Editing a nanobody against an archaeal zinc ribbon protein

The target is a zinc ribbon domain-containing protein from Archaea, possibly just one domain of it: MRVIQVKCPQCNSPIQQKQKDNIFFCPQCNTVHVRNGGIEKLDVEIGDYATSAPGERIYAPFWRIYATFVVRSKSVEGGSIFRLTQWIKGGSDSGNMFIYIPASELDPASFRRMATSLTMNPPKYPTRLNFGNVPRLPAVVSKKEAAELADFVIVTIEGEQPGVLQRLDYSLTVNDAKLVYLPFVKTAQGLAPAL

The starting binder is a nanobody (VHH) of 124 residues: QVQLVESVGGLVQPGDSLRLSCAASGPTSKIKSMAWFRQVPGKEREFVSHILLSFLADYADSVEGRFTISRDSAKRTVYLQMNTLAPEDTAAYYCAATSRFILKIEDPSNYASWGQGTLVTVSS

Structure prediction before any mutation:
């Protein structure tokens, strides 16, 4: 395993980091930092394990994008995004939504499946202040890259129904992005959510 | 208009490696995806590989594990590393690009920009 030693910007303690990981956790002062042109402190959200599930615990990083979705093509009914925005059916053609972008290294099929699943059924979970003794996957997707991928997730969700995507006229405005670590377990079939 | 220029291909032996590059110029900041296709004379263009932005790579079954697509941090050049080449890999290789997100990546009609192609010959 290739490890780089860096110093915590807040307390100057040594931190060992995997070469691909953009996120630094300082165990001395419990602060989280990101490498993005420089090193800056980052406020992250850490989900807690709600139930016991078999498997070795591991945190998986996601960018939770907070966005405003506006639909202009009212002739496209039955699309997947239409179901997400069912709170809009009272005449509003806009709403706010969360879009989940995996920040760990994944193959394209897994990326699409995980992003779609969490976006279509946003998880609810208690939070905690630190990672405890649970390891975490490296975060390899930047905030900027995640914001660019928000539309890709919309395309992925609606692209399963030909004709819906070609007729759907929408805009998506990214308002905020927060790095969240969600509870996962390692299984024989790979990583599975433990929410 | 985005313009694409492939590197010079070559004549190689079975089992050899070859690396192709494709440089994009013009309004390149809007490119979402780049891809490689190949064509044997008399046949339709065949999908080889695709990369979304700089990190989500897909491959045709016939090349997976042997070929690797990558894209530089500026997203202006795409590379195709071709390892363990075989005579059936002999083809004209084309670079392609699109400025919109697409799902059917194997369909050439989804790509707006194309290179002129570069010949790769693997001797039999």
């Amino acid at each position: 395993m290739r490890v780089i030693q860096v110093k915590c910007p807040q307390c100057n303690s040594p931190i060992q980091q995997k070469q691909k990981d953009n996120i630094f956790f300082c165990p001395q002062c419990n602060t989280v930092h990101v490498r993005n042109g420089g090193i800056e402190k980052l406020d992250v959200e850490i989900g807690d394990y709600a139930t016991s599930a078999p498997g070795e615990r591991i945190y998986a990083p996601f960018w939770r994008i907070y966005a405003t979705f506006v639909v202009r093509s009212k002739s496209v009914e039955g699309g997947s995004i239409f179901r997400l925005t069912q709170w809009i059916k009272g005449g509003s053609d806009s709403g706010n939504m969360f879009i989940y972008i995996p920040a760990s290294e994944l193959d394209p099929a897994s990326f699409r499946r995980m992003a779609t699943s969490l976006t279509m059924n946003p998880p609810k979970y208690p939070t905690r202040l630190n990672f405890g003794n649970v390891p975490r996957l490296p975060a390899v997707v930047s905030k900027k890259e995640a914001a660019e991928l928000a539309d890709f997730v919309i395309v992925t969700i609606e692209g399963e129904q030909p004709g819906v995507l070609q007729r759907l006229d929408y805009s998506l405005t990214v308002n905020d992005a927060k790095l969240v670590y969600l509870p996962f377990v390692k299984t024989a079939q790979g990583l599975a959510p433990a929410l | 208009q985005v313009q694409l220029v492939e590197s010079v291909g070559g004549l190689v032996q079975p089992g050899d490696s070859l690396r192709l590059s494709c440089a994009a110029s013009g309004p390149t900041s809007k490119i979402k995806s780049m891809a490689w296709f190949r064509q044997v004379p008399g046949k339709e263009r065949e999908f080889v590989s695709h990369i979304l932005l700089s990190f989500l790579a897909d491959y045709a079954d016939s090349v997976e594990g042997r070929f690797t697509i990558s894209r530089d941090s500026a997203k202006r050049t795409v590379y195709l590393q071709m390892n363990t080449l075989a005579p059936e890999d002999t083809a004209a290789y084309y670079c392609a690009a699109t400025s919109r997100f697409i799902l059917k990546i194997e369909d050439p009609s989804n790509y707006a920009s194309w290179g002129q192609g570069t010949l790769v010959t693997v001797s039999s």

The site is mostly helical. It includes the target's Pro108 and Phe111, a stretch from Glu145 to Gly159, and the loop residues Leu106 and Val141. Of the nanobody's binding loops, CDR2 lies against Pro108, Phe111, Val141, Glu145, Leu149 and Phe152, while CDR3 covers Asp151, Phe152, Val155, Thr156 and Gly159. The binder's framework residue Lys75 forms a salt bridge with the target's Glu148. Numbering runs sequentially along each chain and follows no antibody scheme.

All structures and binding outcomes here are computed predictions, and none comes from an assay. Each candidate is made from the best design so far, called the reference, and compared with it. Edited residues always belong to the binder.

What happens on changing leucine 56 to valine in CDR2?

Result: Predicted affinity is much lower. Leu56 rests against the target's Pro108 and Phe111, whereas the valine candidate cannot be placed on the target with confidence. Valine is also hydrophobic, but it is shorter and branches next to the backbone, so it may not fit this nonpolar patch. Leucine stays.

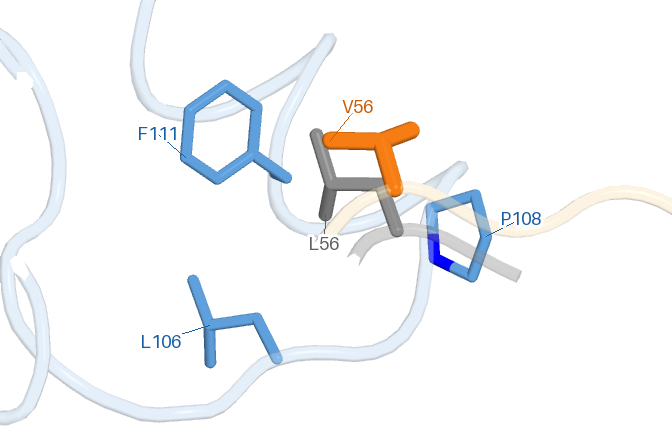
Leucine 56 to valine beside the target's Leu106, Pro108 and Phe111, with the old side chain gray, the new one orange and target residues blue. Throughout, dashed lines are the polar contacts of just the one model drawn; some don't hold up in repeat predictions, and the text doesn't count them.

How does the design respond to leucine 103 to methionine in CDR3?

Result: Predicted binding is reduced, and the edit is dropped. Leu103 covers the target's Val155, Thr156 and Gly159, while methionine only grazes Val155. Glycine has no side chain and leaves a shallow spot on a helix, which branched leucine probably fills better than a slender, flexible chain does.

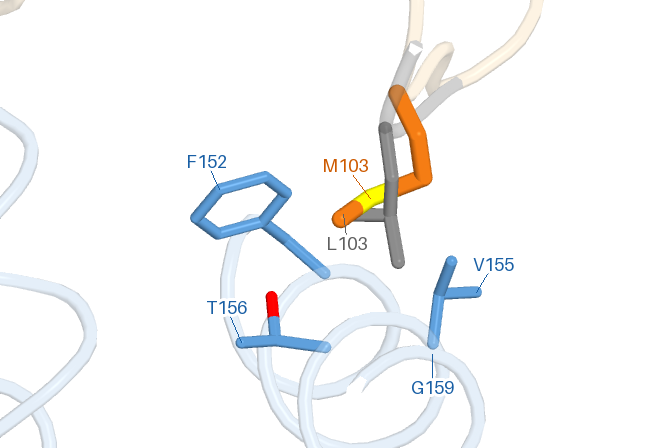
Leucine 103 to methionine, with the target's Phe152, Val155, Thr156 and Gly159.

What is the effect of aspartate 58 to phenylalanine in CDR2?

Result: The edit is predicted to be strongly deleterious. Asp58 lies against the target's Pro108, and with phenylalanine no reliable binding arrangement emerges. Aromatic rings often pair well with proline, so this contact does not explain the loss. The reference is kept.

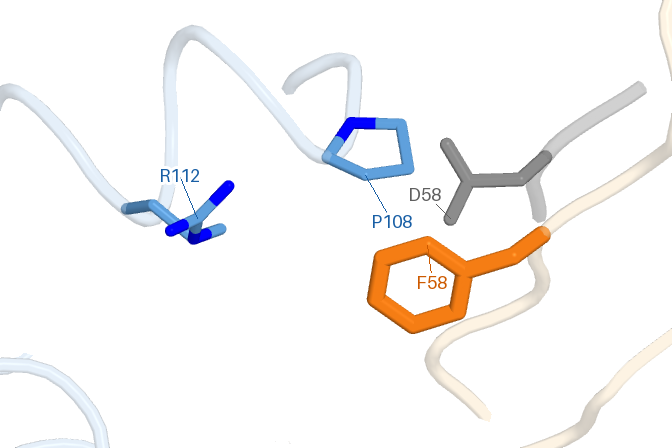
Aspartate 58 to phenylalanine, with the target's Pro108 and Arg112.

What follows from phenylalanine 101 to tryptophan in CDR3?

Result: Predicted affinity is higher. Both side chains lie on the target's Asp151, Phe152 and Val155. Since the partners are the same, the likely explanation is that tryptophan's larger ring system covers more of this helical surface. The candidate becomes the reference.

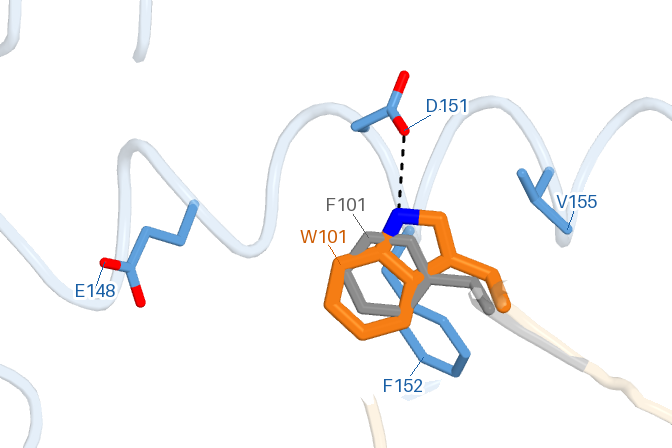
Phenylalanine 101 to tryptophan, with the target's Glu148, Asp151, Phe152 and Val155.

How does phenylalanine 55 to asparagine in CDR2 fare?

Result: It is predicted to diminish binding sharply. In the current reference, Phe55 has shifted to lie against the target's Glu105 and Val141. The asparagine candidate yields no trustworthy model of the complex. A polar amide is probably a poor partner for Val141, since covering it costs hydrogen bonds to water. The edit is discarded.

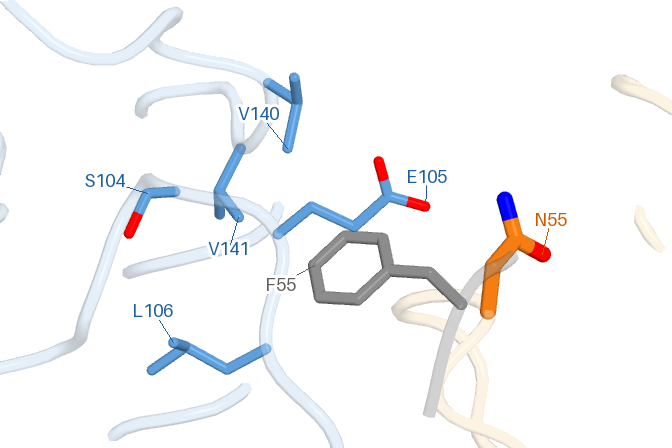
Phenylalanine 55 to asparagine, overlaid on the earlier design's pose, with the target's Ser104, Glu105, Leu106, Val140 and Val141.

What does aspartate 58 to serine do?

Result: Predicted binding is essentially unchanged. Aspartate sits against the target's Pro108, and the smaller, uncharged serine just brushes it. This suggests that neither the negative charge nor close contact with the proline contributes much. The reference keeps Asp58.

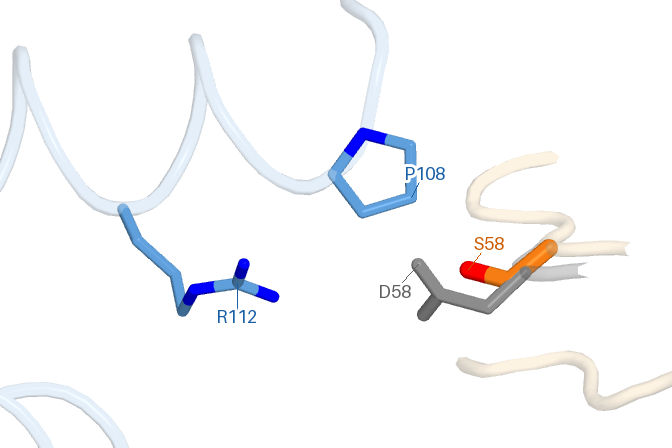
Aspartate 58 to serine, with the target's Pro108 and Arg112.

What comes of combining threonine 28 to serine in CDR1 with phenylalanine 55 to valine?

Result: Predicted binding is improved. Position 28 makes no lasting contact with the target before or after. At position 55, phenylalanine's contact with the target's Glu105 and Val141 gives way to valine's light touch on Val140, Val141, Glu145 and Leu149. The binder's Leu103 also leaves the target's Thr156. A compact nonpolar side chain may let CDR2 settle more comfortably, but neither edit is tested alone, so neither can take the credit. Both enter the reference.

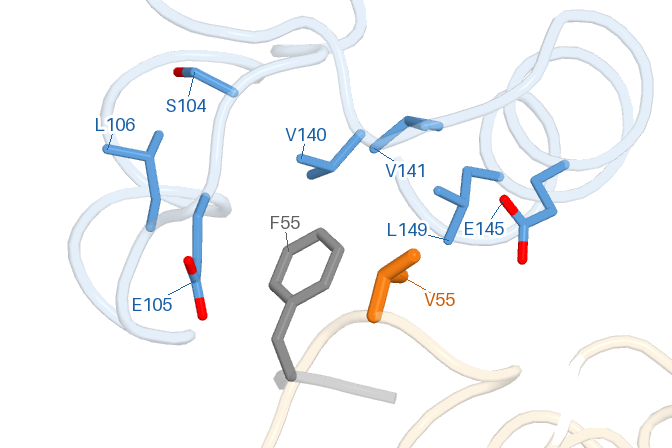
Phenylalanine 55 to valine, with the target's Ser104, Glu105, Leu106, Val140, Val141, Glu145 and Leu149.

How does serine 29 to aspartate in CDR1 work together with aspartate 58 to tyrosine?

Result: The pair is predicted to be neutral. Position 29 has no stable target contact in either form, and Tyr58 rests on the target's Pro108 as aspartate does. Elsewhere, the binder's Val55 gains a firmer contact with Glu145, but its Ser54 loses a hydrogen bond to that glutamate, its Leu56 leaves Pro108 and its Leu103 leaves Val155. The interface seems to rearrange without net benefit, and neither edit is kept.

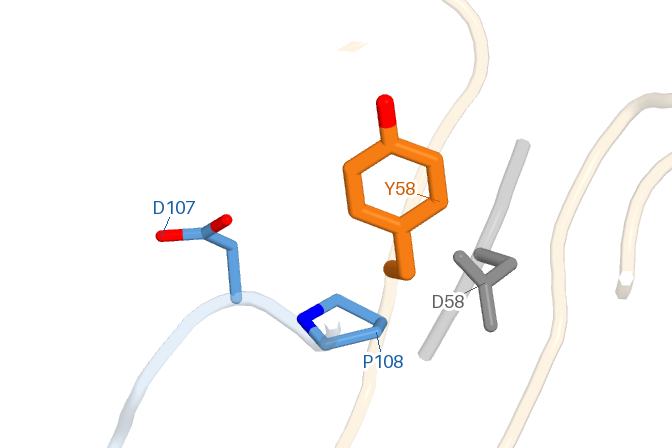
Aspartate 58 to tyrosine, with the target's Asp107 and Pro108.

What happens with leucine 52 to threonine in CDR2 plus leucine 103 to phenylalanine?

Result: Predicted affinity is far lower. In the reference, Leu52 lies on the target's Leu149 and Phe152, and Leu103 on Phe152, Val155 and Gly159. The candidate's placement is too uncertain to show new contacts. Threonine offers less nonpolar surface, and phenylalanine may crowd the helix, so either edit or both could be responsible. Both leucines stay.

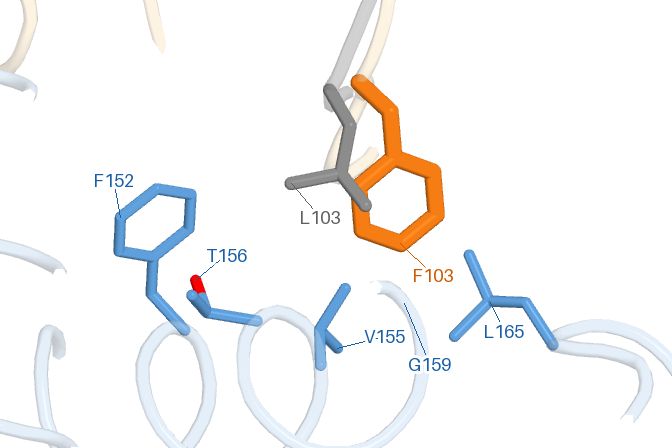
Leucine 103 to phenylalanine, overlaid on the earlier design's pose, with the target's Phe152, Val155, Thr156, Gly159 and Leu165.

What is the outcome of leucine 53 to tyrosine in CDR2?

Result: Predicted binding is greatly reduced. Leu53 fits against the target's Glu148 and Leu149, and the tyrosine candidate has no dependable docked structure. A long, rigid ring may be too bulky so close to the helix. The reference stands.

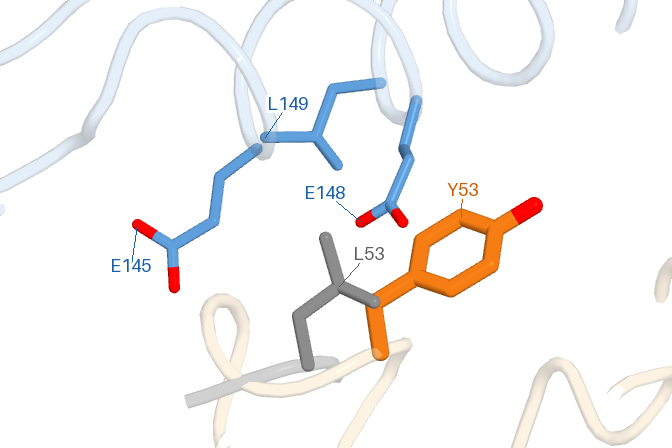
Leucine 53 to tyrosine, with the target's Glu145, Glu148 and Leu149.

How does the design take valine 55 to tryptophan?

Result: The edit is predicted to be highly deleterious and is dropped. Valine lightly touches the target's Val140, Val141, Glu145 and Leu149, whereas tryptophan presses on Phe111 and Val141. The binder's Leu103 regains Thr156, but its Leu52 loses Leu149 and its Ser54 loses the hydrogen bond to Glu145. The large ring appears to find contacts of its own by displacing its neighbors in CDR2.

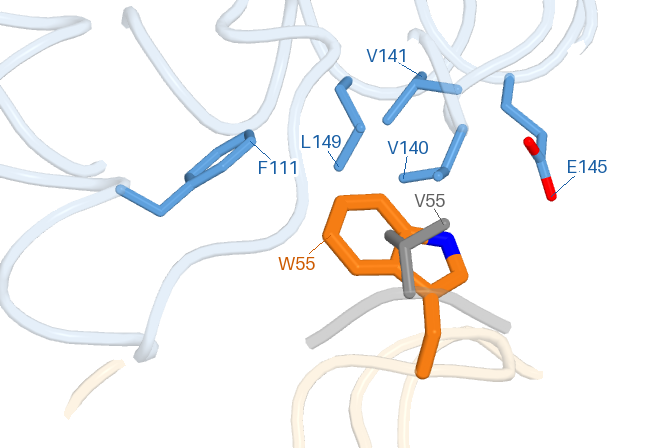
Valine 55 to tryptophan, with the target's Phe111, Val140, Val141, Glu145 and Leu149.

What does aspartate 58 to tyrosine do on its own?

Result: Predicted affinity is about the same, so Asp58 remains. Tyrosine keeps the contact with the target's Pro108, while the binder's Leu56 again leaves Pro108 and its Leu103 leaves Val155. Whatever the ring adds may be offset by these losses. The contacts do not explain why tyrosine is tolerated when phenylalanine, in the starting design, is not.

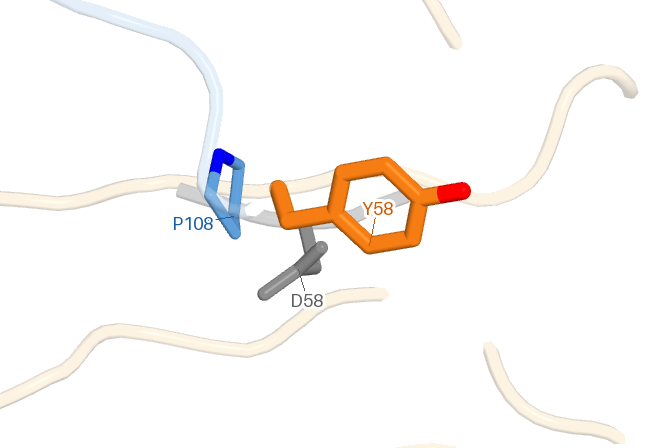
Aspartate 58 to tyrosine, with the target's Pro108.

What is the effect of leucine 56 to phenylalanine?

Result: It is predicted to diminish binding greatly. Leucine touches the target's Pro108 and Phe111, while phenylalanine keeps Phe111 but trades Pro108 for Leu149. As the smaller valine also fares badly, this spot seems to select for shape as well as hydrophobicity. The edit is not kept.

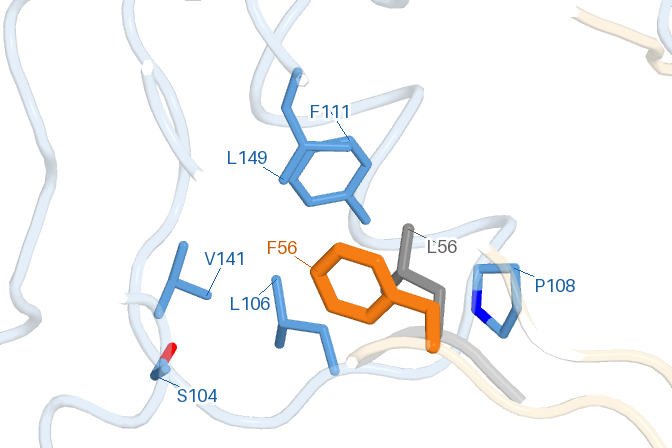
Leucine 56 to phenylalanine, with the target's Ser104, Leu106, Pro108, Phe111, Val141 and Leu149.

And what of leucine 56 to tyrosine?

Result: Predicted affinity is again much lower. Tyrosine forms a hydrogen bond to the backbone of the target's Pro102 and lies against Leu106 and Phe111, but lacks leucine's contact with Pro108. A new hydrogen bond need not help, because both partners must give up water to form it, and here it probably cannot repay a poorer fit. Leu56 is retained.

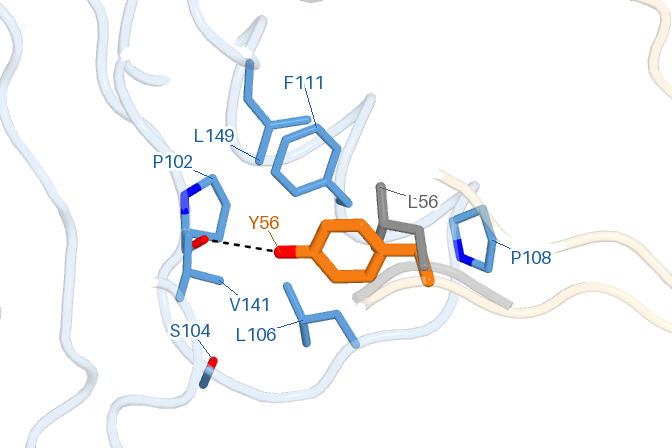
Leucine 56 to tyrosine, with the target's Pro102, Ser104, Leu106, Pro108, Phe111, Val141 and Leu149.

What follows from alanine 57 to methionine in CDR2?

Result: The edit is predicted to boost binding. Both residues only skim the target's Pro108, so direct contact does not explain the gain. The binder's Val55 now sits firmly on Glu145 and Leu149, while its Ser54 loses the hydrogen bond to Glu145 and its Leu103 leaves Val155. Methionine may act indirectly, by adjusting how the loop is seated. This candidate becomes the reference.

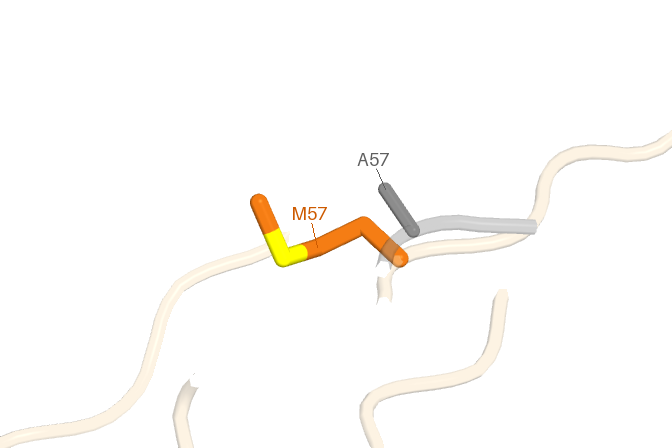
Alanine 57 to methionine, with no target residue near enough to be drawn.

How does aspartate 58 to tyrosine fare beside Met57?

Result: This time predicted binding is reduced, and aspartate stays. Tyr58 still replaces aspartate against the target's Pro108, but the binder's Leu56 loses Pro108 and its Val55 loses Glu145. Tyrosine may undo part of the seating that comes with Met57. An edit that is neutral in one sequence can be costly in a close relative.

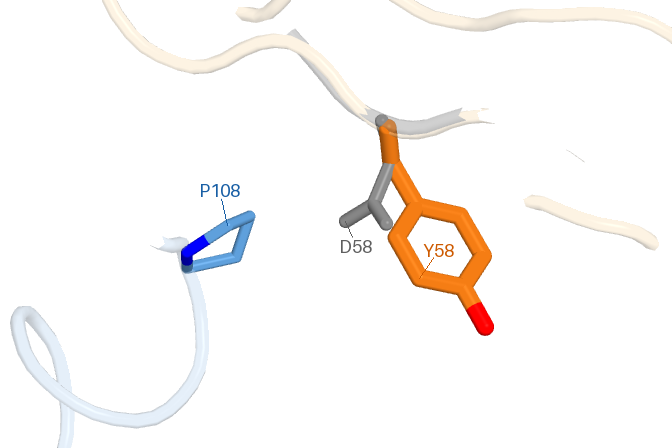
Aspartate 58 to tyrosine in the Met57 design, with the target's Pro108.

What does arginine 100 to lysine in CDR3 do?

Result: The edit is predicted to be neutral. Neither side chain holds a persistent contact with the target, and both are positively charged, so the interface probably sees little difference. The reference keeps Arg100.

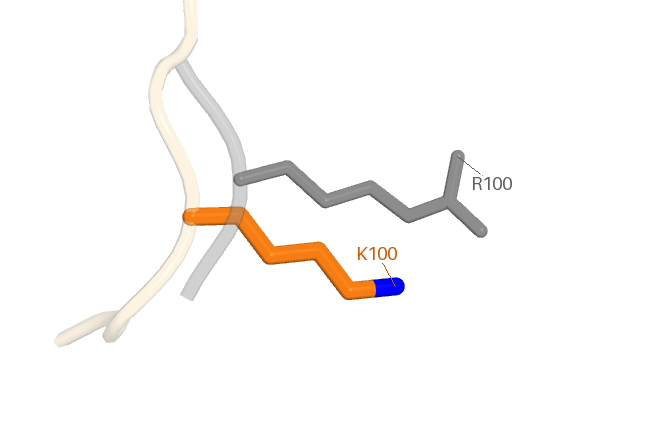
Arginine 100 to lysine, with no target residue near enough to be drawn.

What happens on changing valine 55 to aspartate?

Result: Predicted binding is severely reduced. Val55 lies against the target's Glu145 and Leu149, and the aspartate candidate finds no convincing position on the target. A negative charge would probably be repelled by the glutamate and poorly solvated beside the leucine. The earlier asparagine result also suggests that this position needs a nonpolar side chain. Valine stays.

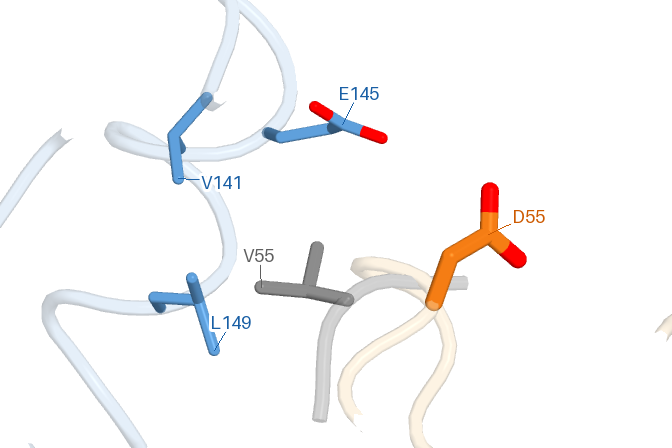
Valine 55 to aspartate, overlaid on the earlier design's pose, with the target's Val141, Glu145 and Leu149.

The best design overall carries threonine 28 to serine, phenylalanine 55 to valine, alanine 57 to methionine and phenylalanine 101 to tryptophan. Its predicted affinity is much higher than that of the starting design, and its interface is modelled with moderate confidence.

Its sequence is: QVQLVESVGGLVQPGDSLRLSCAASGPSSKIKSMAWFRQVPGKEREFVSHILLSVLMDYADSVEGRFTISRDSAKRTVYLQMNTLAPEDTAAYYCAATSRWILKIEDPSNYASWGQGTLVTVSS

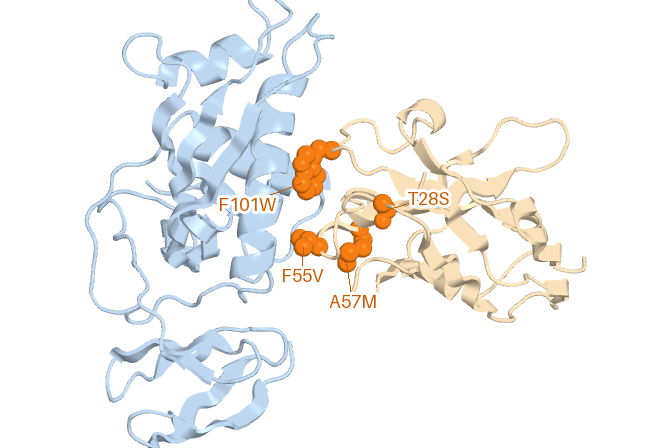
The whole final complex, with the target pale blue, the binder pale orange and the side chains that differ from the start as orange spheres.

For this target, the predictions favor closely fitted nonpolar side chains. In CDR2, that means Leu52 on the target's Leu149 and Phe152, Leu53 on Glu148 and Leu149, compact Val55 on Glu145 and Leu149, and Leu56 on Pro108 and Phe111, with Met57 apparently helping indirectly. In CDR3, they favor a broad aromatic, Trp101, over the target's Glu148, Asp151, Phe152 and Val155, and branched Leu103 against Phe152, Thr156 and Gly159. The salt bridge from the binder's Lys75 to Glu148 persists, though no edit tests it. The cases for Leu52 and for Val55 over phenylalanine rest on paired edits.

The predictions argue against asparagine, aspartate or tryptophan at binder position 55, valine, phenylalanine or tyrosine at 56, tyrosine at 53 and methionine at 103. Position 58 accepts small polar aspartate or serine, while aromatic rings there range from neutral to strongly deleterious in predicted binding. Extra bulk is favored only where the target appears to have room for it, as at position 101.